# Nanobody Swaps Against a WYL Domain-Containing Protein

The target is a WYL domain-containing protein from Planctomycetia.

Target sequence: MRQLIQRAIRQSDDLVLVFDYQDSKGAVTRRVVSAVRFLAADRFLALCLSREEPRQFYLARCQNMRLDWANNFVMPVPMAG

Starting nanobody: QVQLQESGGGLVQAGGSLRLSCAASGRTFSIHIMGWYRQAPGKEREFVATIARPGLTAYADSVKGRFTISRDNAKNTVYLQMNSLKPEDTAVYYCAAITASTSYSGTTMRDLYDYWGQGTQVTVSS

The predicted pose of the binder on its target:
Amino acid sequence: MRQLIQRAIRQSDDLVLVFDYQDSKGAVTRRVVSAVRFLAADRFLALCLSREEPRQFYLARCQNMRLDWANNFVMPVPMAG
Amino acid sequence: QVQLQESGGGLVQAGGSLRLSCAASGRTFSIHIMGWYRQAPGKEREFVATIARPGLTAYADSVKGRFTISRDNAKNTVYLQMNSLKPEDTAVYYCAAITASTSYSGTTMRDLYDYWGQGTQVTVSS
Repeated sequence: MRQLIQRAIRQSDDLVLVFDYQDSKGAVTRRVVSAVRFLAADRFLALCLSREEPRQFYLARCQNMRLDWANNFVMPVPMAG
Repeated sequence: QVQLQESGGGLVQAGGSLRLSCAASGRTFSIHIMGWYRQAPGKEREFVATIARPGLTAYADSVKGRFTISRDNAKNTVYLQMNSLKPEDTAVYYCAAITASTSYSGTTMRDLYDYWGQGTQVTVSS
């Protein structure tokens, strides 16, 4: 898991993380995030595809984590002149 | 090491539009997230919109459908297109940035943003 997050940070122009996240109330939802940095050994900062500002995610609450191409979830950046 | 400069603020009538820009300079290659926050007199600074390098965005509920954030990574510039402006949108708008790192940053959730701009005033008259 930690290596996937590191790769997503290093290749943030191209890669996002997809995982199932269990909130503090036990609800599990699918998340698509752009990973930014580790905040501590047990958590990282990311921007989730949704309405919320950047937030922390605890590694222990993430399941089924994989890398995916950012282009599958956002429009490609147009070629600038 | 990174400087943020906002522009495009001003006075506009309700229902009007403005486009804010925030240009980043200095050591910009590490910038991952850029965003907009605003502060009205007597109120706490509040989230408006953010964008990450690959183009993922997030918006406050109060601006969804009216504001659009966009980013030109080649120019290290973020834009906020503000449509259907209301008097309640009157505030100083601040640009902010978060840098990426694979190391522990020691950053708390309170101090997430590494850099802030000076702010640009947006005034929406009724």

All structures and outcomes here are computed predictions, not measurements, and real binding may differ.

## I33→F, T57→Y, L112→I

How does the binder fare with I33→F, T57→Y and L112→I?

Result: It ranks lower than the start, which remains the working design. In CDR1, I33 nestles against target V36, L47 and P54, where phenylalanine may be too bulky. The variant cannot be placed reliably, so the cause stays uncertain.

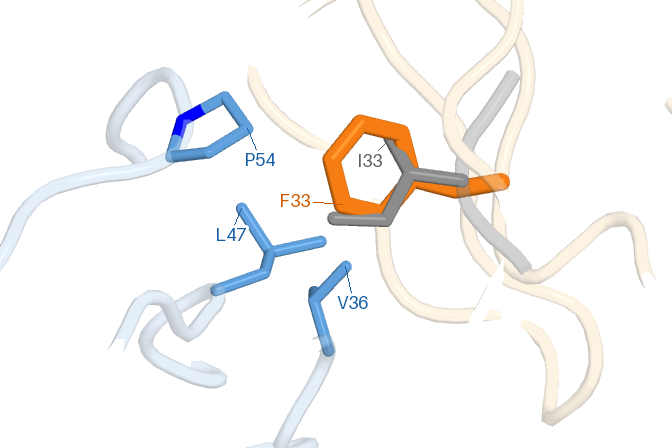
I33→F beside target V36, L47 and P54, with the old side chain gray, the new orange and the target blue. These views use one predicted model apiece and draw its polar contacts as dashes; the discussion ignores those that don't recur across predictions.

## P54→V, S101→D

What follows from P54→V in CDR2 and S101→D in CDR3?

Result: The pair ranks lower, with no dependable pose. Originally, binder P54 rests against target S34 and A70, while S101 shares a backbone hydrogen bond with target V36. Either swap could disturb its loop's shape.

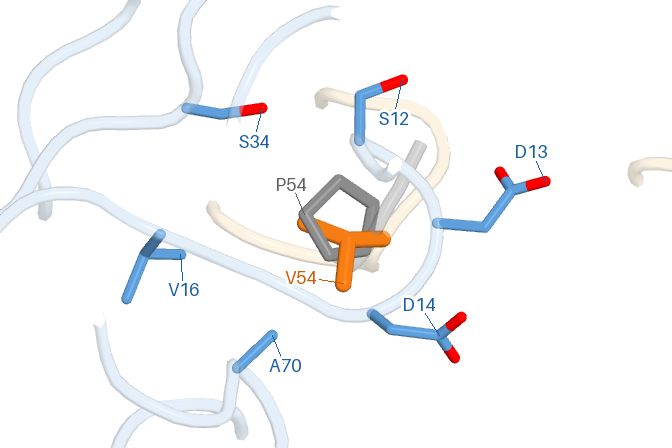
P54→V near target S34 and A70.

## T99→Q, D114→Y

Where do T99→Q and D114→Y leave the design?

Result: It ranks far lower. Both original residues hold target R37, T99 through hydrogen bonds and D114 through a salt bridge. Tyrosine lacks the negative charge, which may explain why no convincing complex emerges.

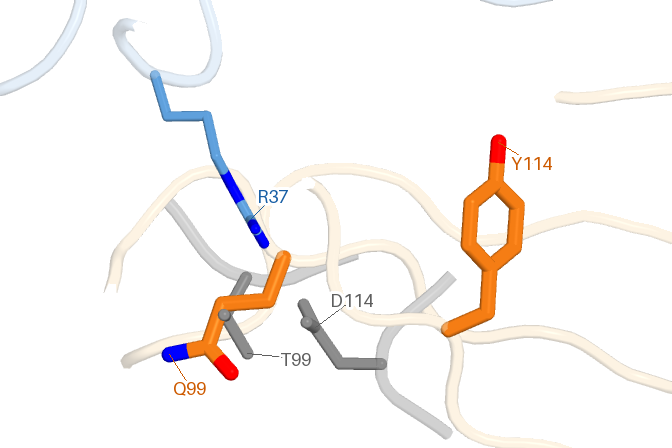
T99→Q and D114→Y by target R37, overlaid on the earlier pose.

## R53→Y, G55→P

How does CDR2 respond to R53→Y and G55→P?

Result: The variant ranks lower, and its placement is uncertain. Tyrosine cannot reproduce R53's salt bridge to target D13, and proline may strain the loop where glycine skims target V74.

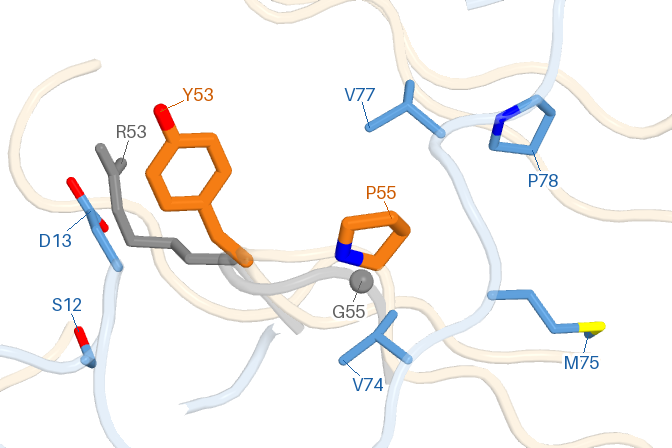
R53→Y and G55→P near target D13 and V74.

## I51→N, P54→I, S101→D

What happens with I51→N, P54→I and S101→D?

Result: This round ranks lower, without a trustworthy pose. Binder I51 only grazes target L47, so asparagine might instead unsettle the nanobody's own core. The other swaps may disrupt contacts with target S34, A70 and V36.

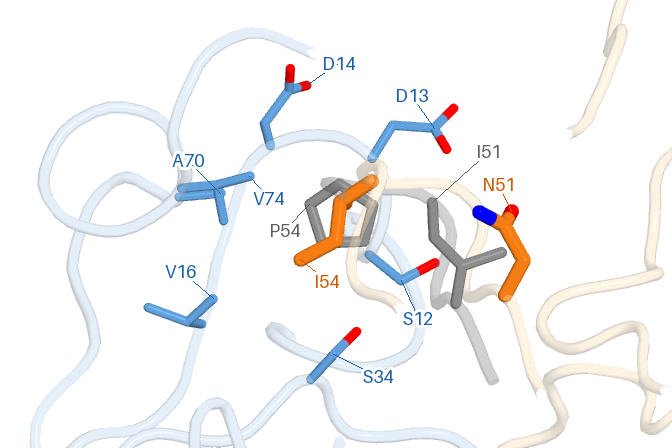
P54→I and I51→N with target S34, A70 and V74.

## Y104→F, M109→W

Do Y104→F and M109→W shift the ranking?

Result: It stays about level, and neither is kept. F104 retains tyrosine's contacts with target F38, A40 and A41 and adds L39, suggesting the hydroxyl is dispensable. W109 gives up methionine's contacts with target R55 and Q56.

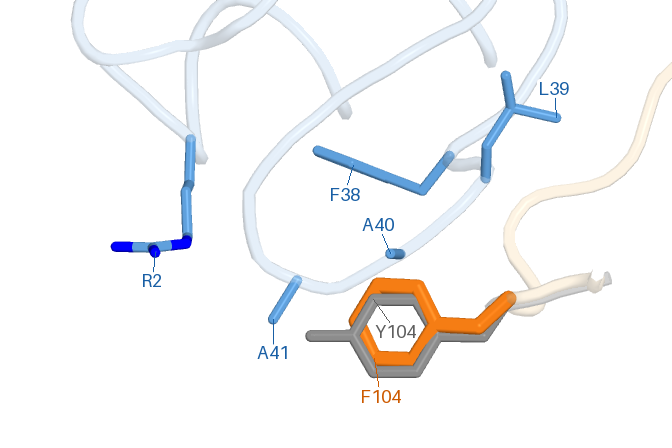
Y104→F beside target F38, L39, A40 and A41.

## A100→P, S101→D

What comes of pairing A100→P with S101→D?

Result: The design ranks lower. Binder position 101 loses its backbone hydrogen bond to target V36, T99 loses a hydrogen bond to target R37, and Y104 leaves target F38. CDR3 seems to slip along this strand.

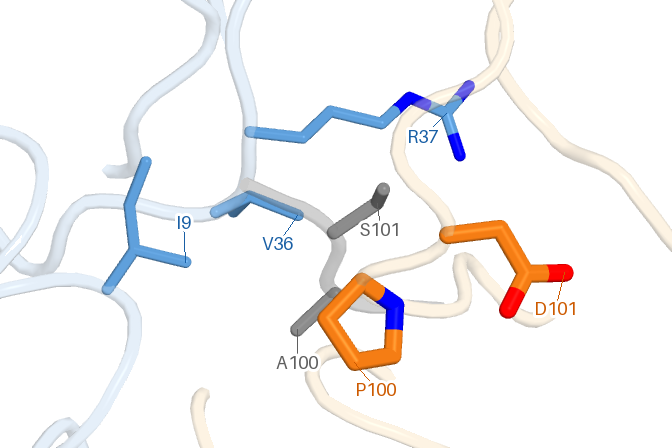
S101→D and A100→P near target I9, V36 and R37.

## I51→V, L112→Q, D114→F

How do I51→V, L112→Q and D114→F compare with the working design?

Result: They rank far lower, yielding no reliable complex. Glutamine puts a polar group where leucine meets target L45, and phenylalanine cannot form the salt bridge to target R37. Another large drop without D114 suggests its charge matters, though neither round isolates it.

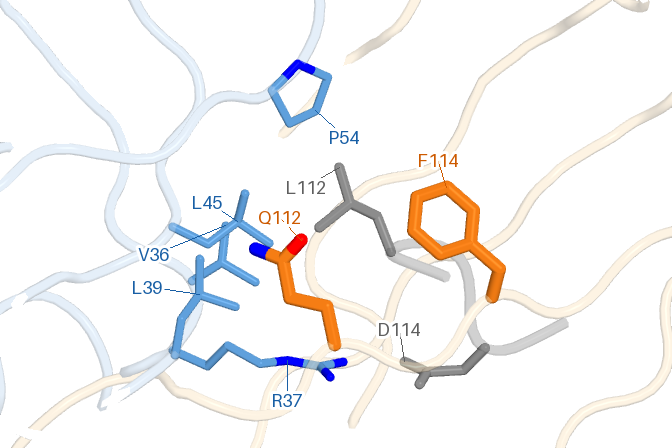
L112→Q and D114→F near target R37 and L45, overlaid on the earlier pose.

## L56→Y, A58→E, M109→N

What is the effect of L56→Y, A58→E and M109→N?

Result: The ranking is far lower and the pose unresolved. Binder L56 occupies a hydrophobic patch of target V16, V33, L49 and V74, which tyrosine may overfill. Glutamate adds charge where A58 meets target R51 and E52, while asparagine shortens the side chain reaching target R55 and Q56.

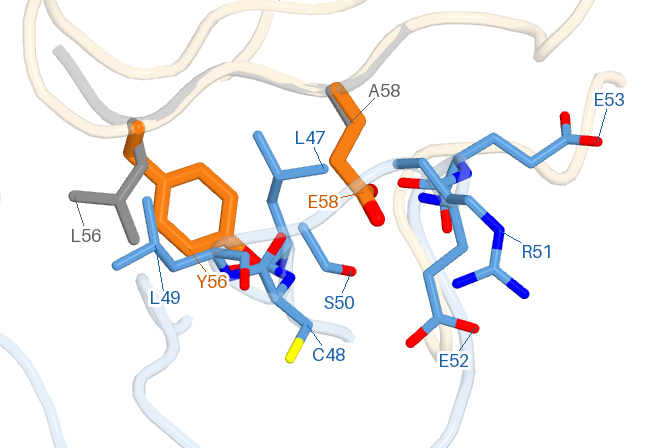
L56→Y and A58→E near target L49, R51 and E52, overlaid on the earlier pose.

## I98→D, A100→Y, S103→V

How does CDR3 take I98→D, A100→Y and S103→V?

Result: This variant ranks far lower and has no credible placement. Binder I98 lies against target L45 and P54, a nonpolar surface where burying aspartate is probably costly. The other swaps enlarge residues with only slight target contact and may contribute.

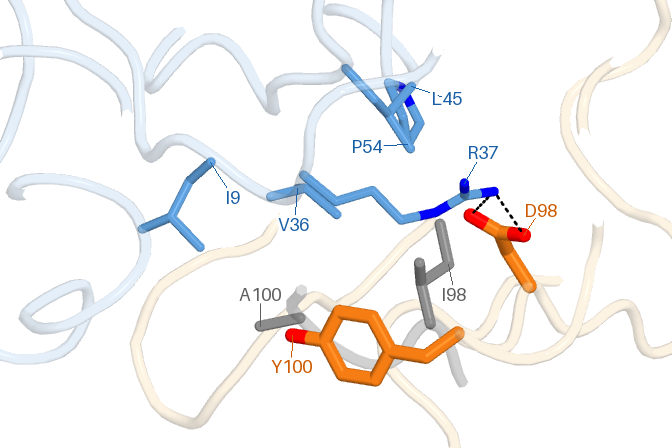
I98→D and A100→Y among target I9, V36, L45 and P54.

## P54→T, G55→Y

Where do P54→T and G55→Y rank?

Result: They rank about the same and are not carried forward. Threonine keeps proline's contacts, reaches target V16 and hydrogen-bonds to target S34, while tyrosine leans on target V74. Binder A58 loses contact with target R51, perhaps offsetting these gains.

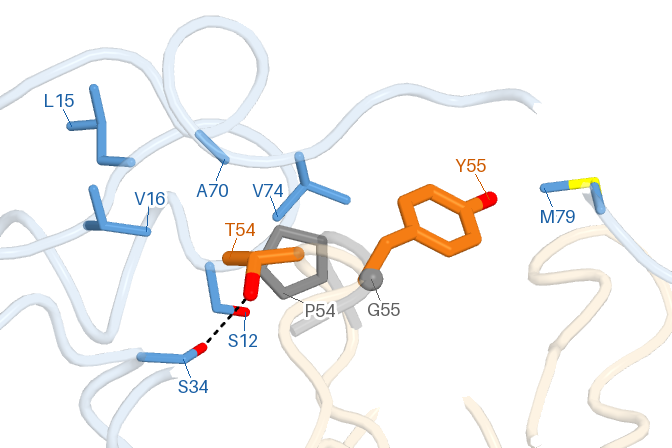
P54→T and G55→Y beside target V16, S34 and V74.

## I33→L, Y104→P

What do I33→L and Y104→P bring?

Result: The pair ranks higher and enters the working design. L33 preserves isoleucine's contacts, and P104 still meets target F38 and A40. Binder S101 gains a backbone hydrogen bond to target F38, and M109 reaches target L45. Proline may shape CDR3 to fit the strand, but its effect cannot be separated from leucine's.

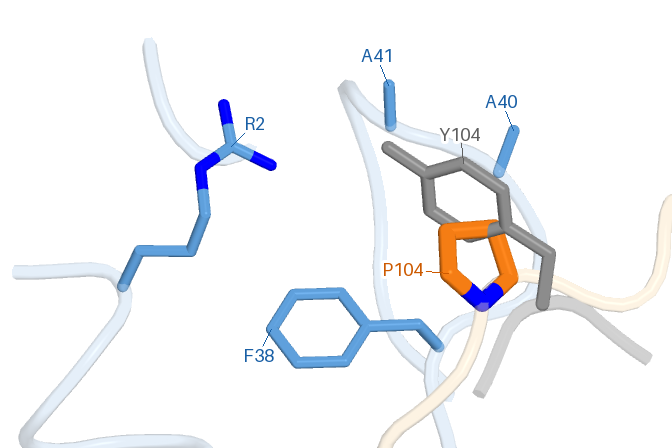
Y104→P near target F38, A40 and A41.

## L56→A, Y59→R

How does the updated design fare with L56→A and Y59→R?

Result: It ranks lower. Of leucine's hydrophobic partners, alanine retains only target L49, and R59 sets a positive charge near target R51. Lost packing and repulsion are both plausible causes.

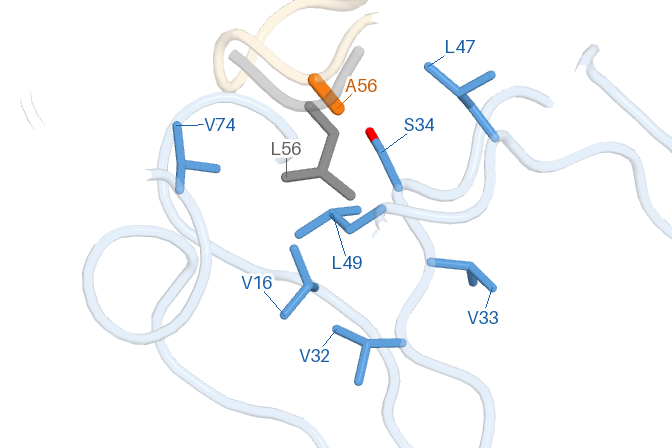
L56→A among target V16, V33, L49 and V74.

## S101→F, M109→T

What happens when S101→F accompanies M109→T?

Result: A lower ranking follows. F101 loses the backbone hydrogen bonds to target V36 and F38, possibly because its ring displaces the loop. The shorter T109 no longer reaches target L45, R55 or Q56.

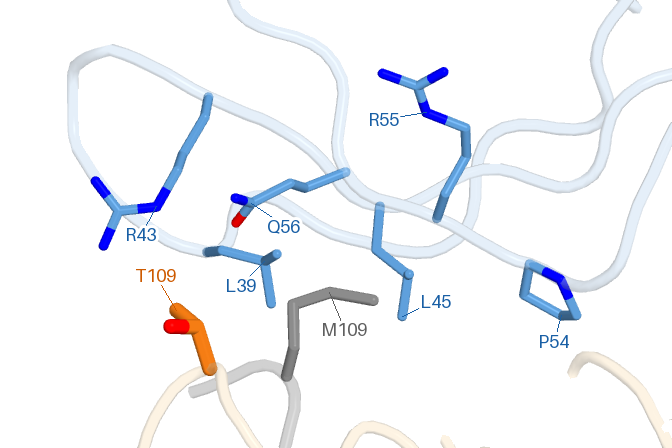
M109→T near target R43, L45, R55 and Q56.

## H32→N, Y59→E

Do H32→N and Y59→E change the standing?

Result: Together they rank higher, and both are kept. N32 trades histidine's hydrogen bonds with target S34 and A35 for bonds to target S12 and the backbone of I9 and V36, a role suited to its compact amide. E59 may complement target R51 electrostatically, although they hardly meet.

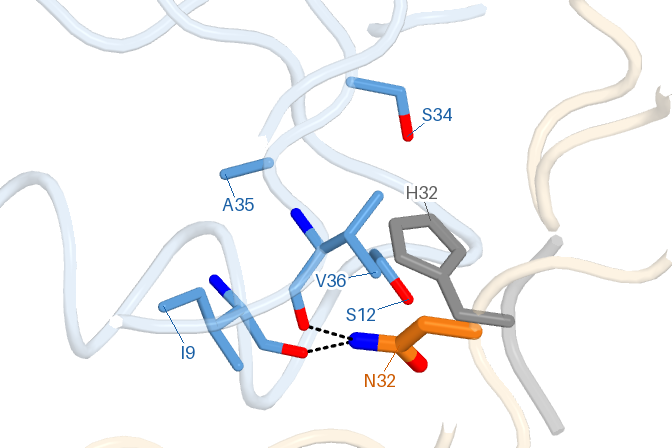
H32→N among target I9, S12, S34, A35 and V36.

## E59→D, T99→Y, T102→M

Where do E59→D, T99→Y and T102→M land?

Result: They rank far lower. M102 adds target R10 to its contacts, binder positions 59 and 99 remain peripheral, and binder T50 loses target L47. These modest changes do not explain so large a drop.

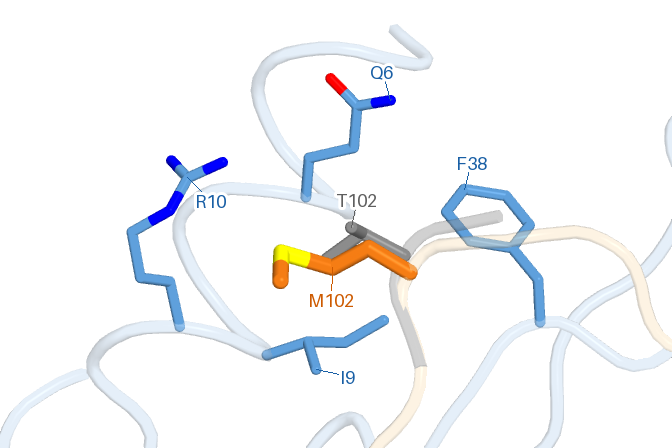
T102→M beside target Q6, I9 and R10.

## S101→N, G106→D, L112→A

What follows from S101→N, G106→D and L112→A?

Result: The variant ranks higher and becomes the working design. N101 keeps the backbone hydrogen bond to target F38. D106 exchanges glycine's backbone bond to target L39 for a salt bridge with target R43, while binder T102 and T107 gain hydrogen bonds to target R10 and R43, respectively. These links may outweigh A112's looser contact with target L45.

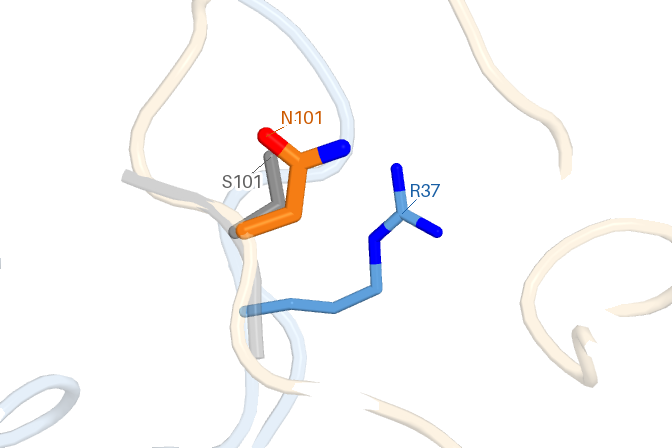
S101→N beside target R37.

## What this target wants from a binder

The best design ranks far higher than the start and has a confidently predicted interface. It carries H32→N, I33→L, Y59→E, S101→N, Y104→P, G106→D and L112→A.

Final nanobody: QVQLQESGGGLVQAGGSLRLSCAASGRTFSINLMGWYRQAPGKEREFVATIARPGLTAEADSVKGRFTISRDNAKNTVYLQMNSLKPEDTAVYYCAAITANTSPSDTTMRDAYDYWGQGTQVTVSS

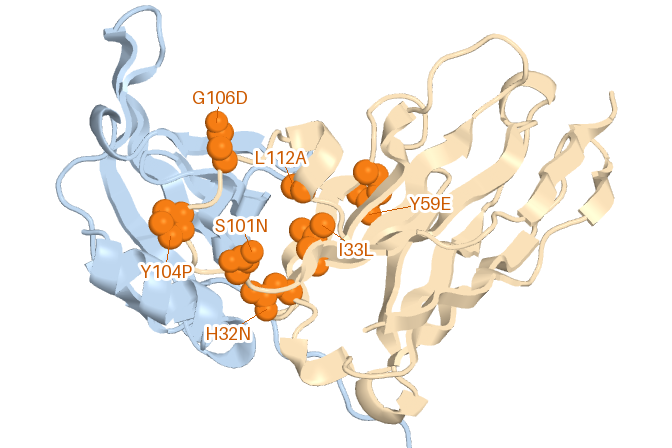
The final complex, with the target pale blue, the binder pale orange and side chains that differ from the start as orange spheres.

Because every round combines swaps, preferences at single positions are inferences. The predictions favor aliphatic side chains at binder positions 33, 56 and 98, covering target V36, L45, L47, L49 and V74. They also favor complementary charges, with binder D114, D106 and R53 facing target R37, R43 and D13, respectively. Compact polar residues suit binder positions 32 and 101, which hydrogen-bond to the target's backbone, and proline fits at 104.

The predictions argue against removing the salt bridges, placing charge on the hydrophobic surface or bringing arginine near target R51. Designs also rank lower with an aromatic ring at binder position 33 or 56, alanine at 56, a larger residue at 99, or aspartate or phenylalanine at 101.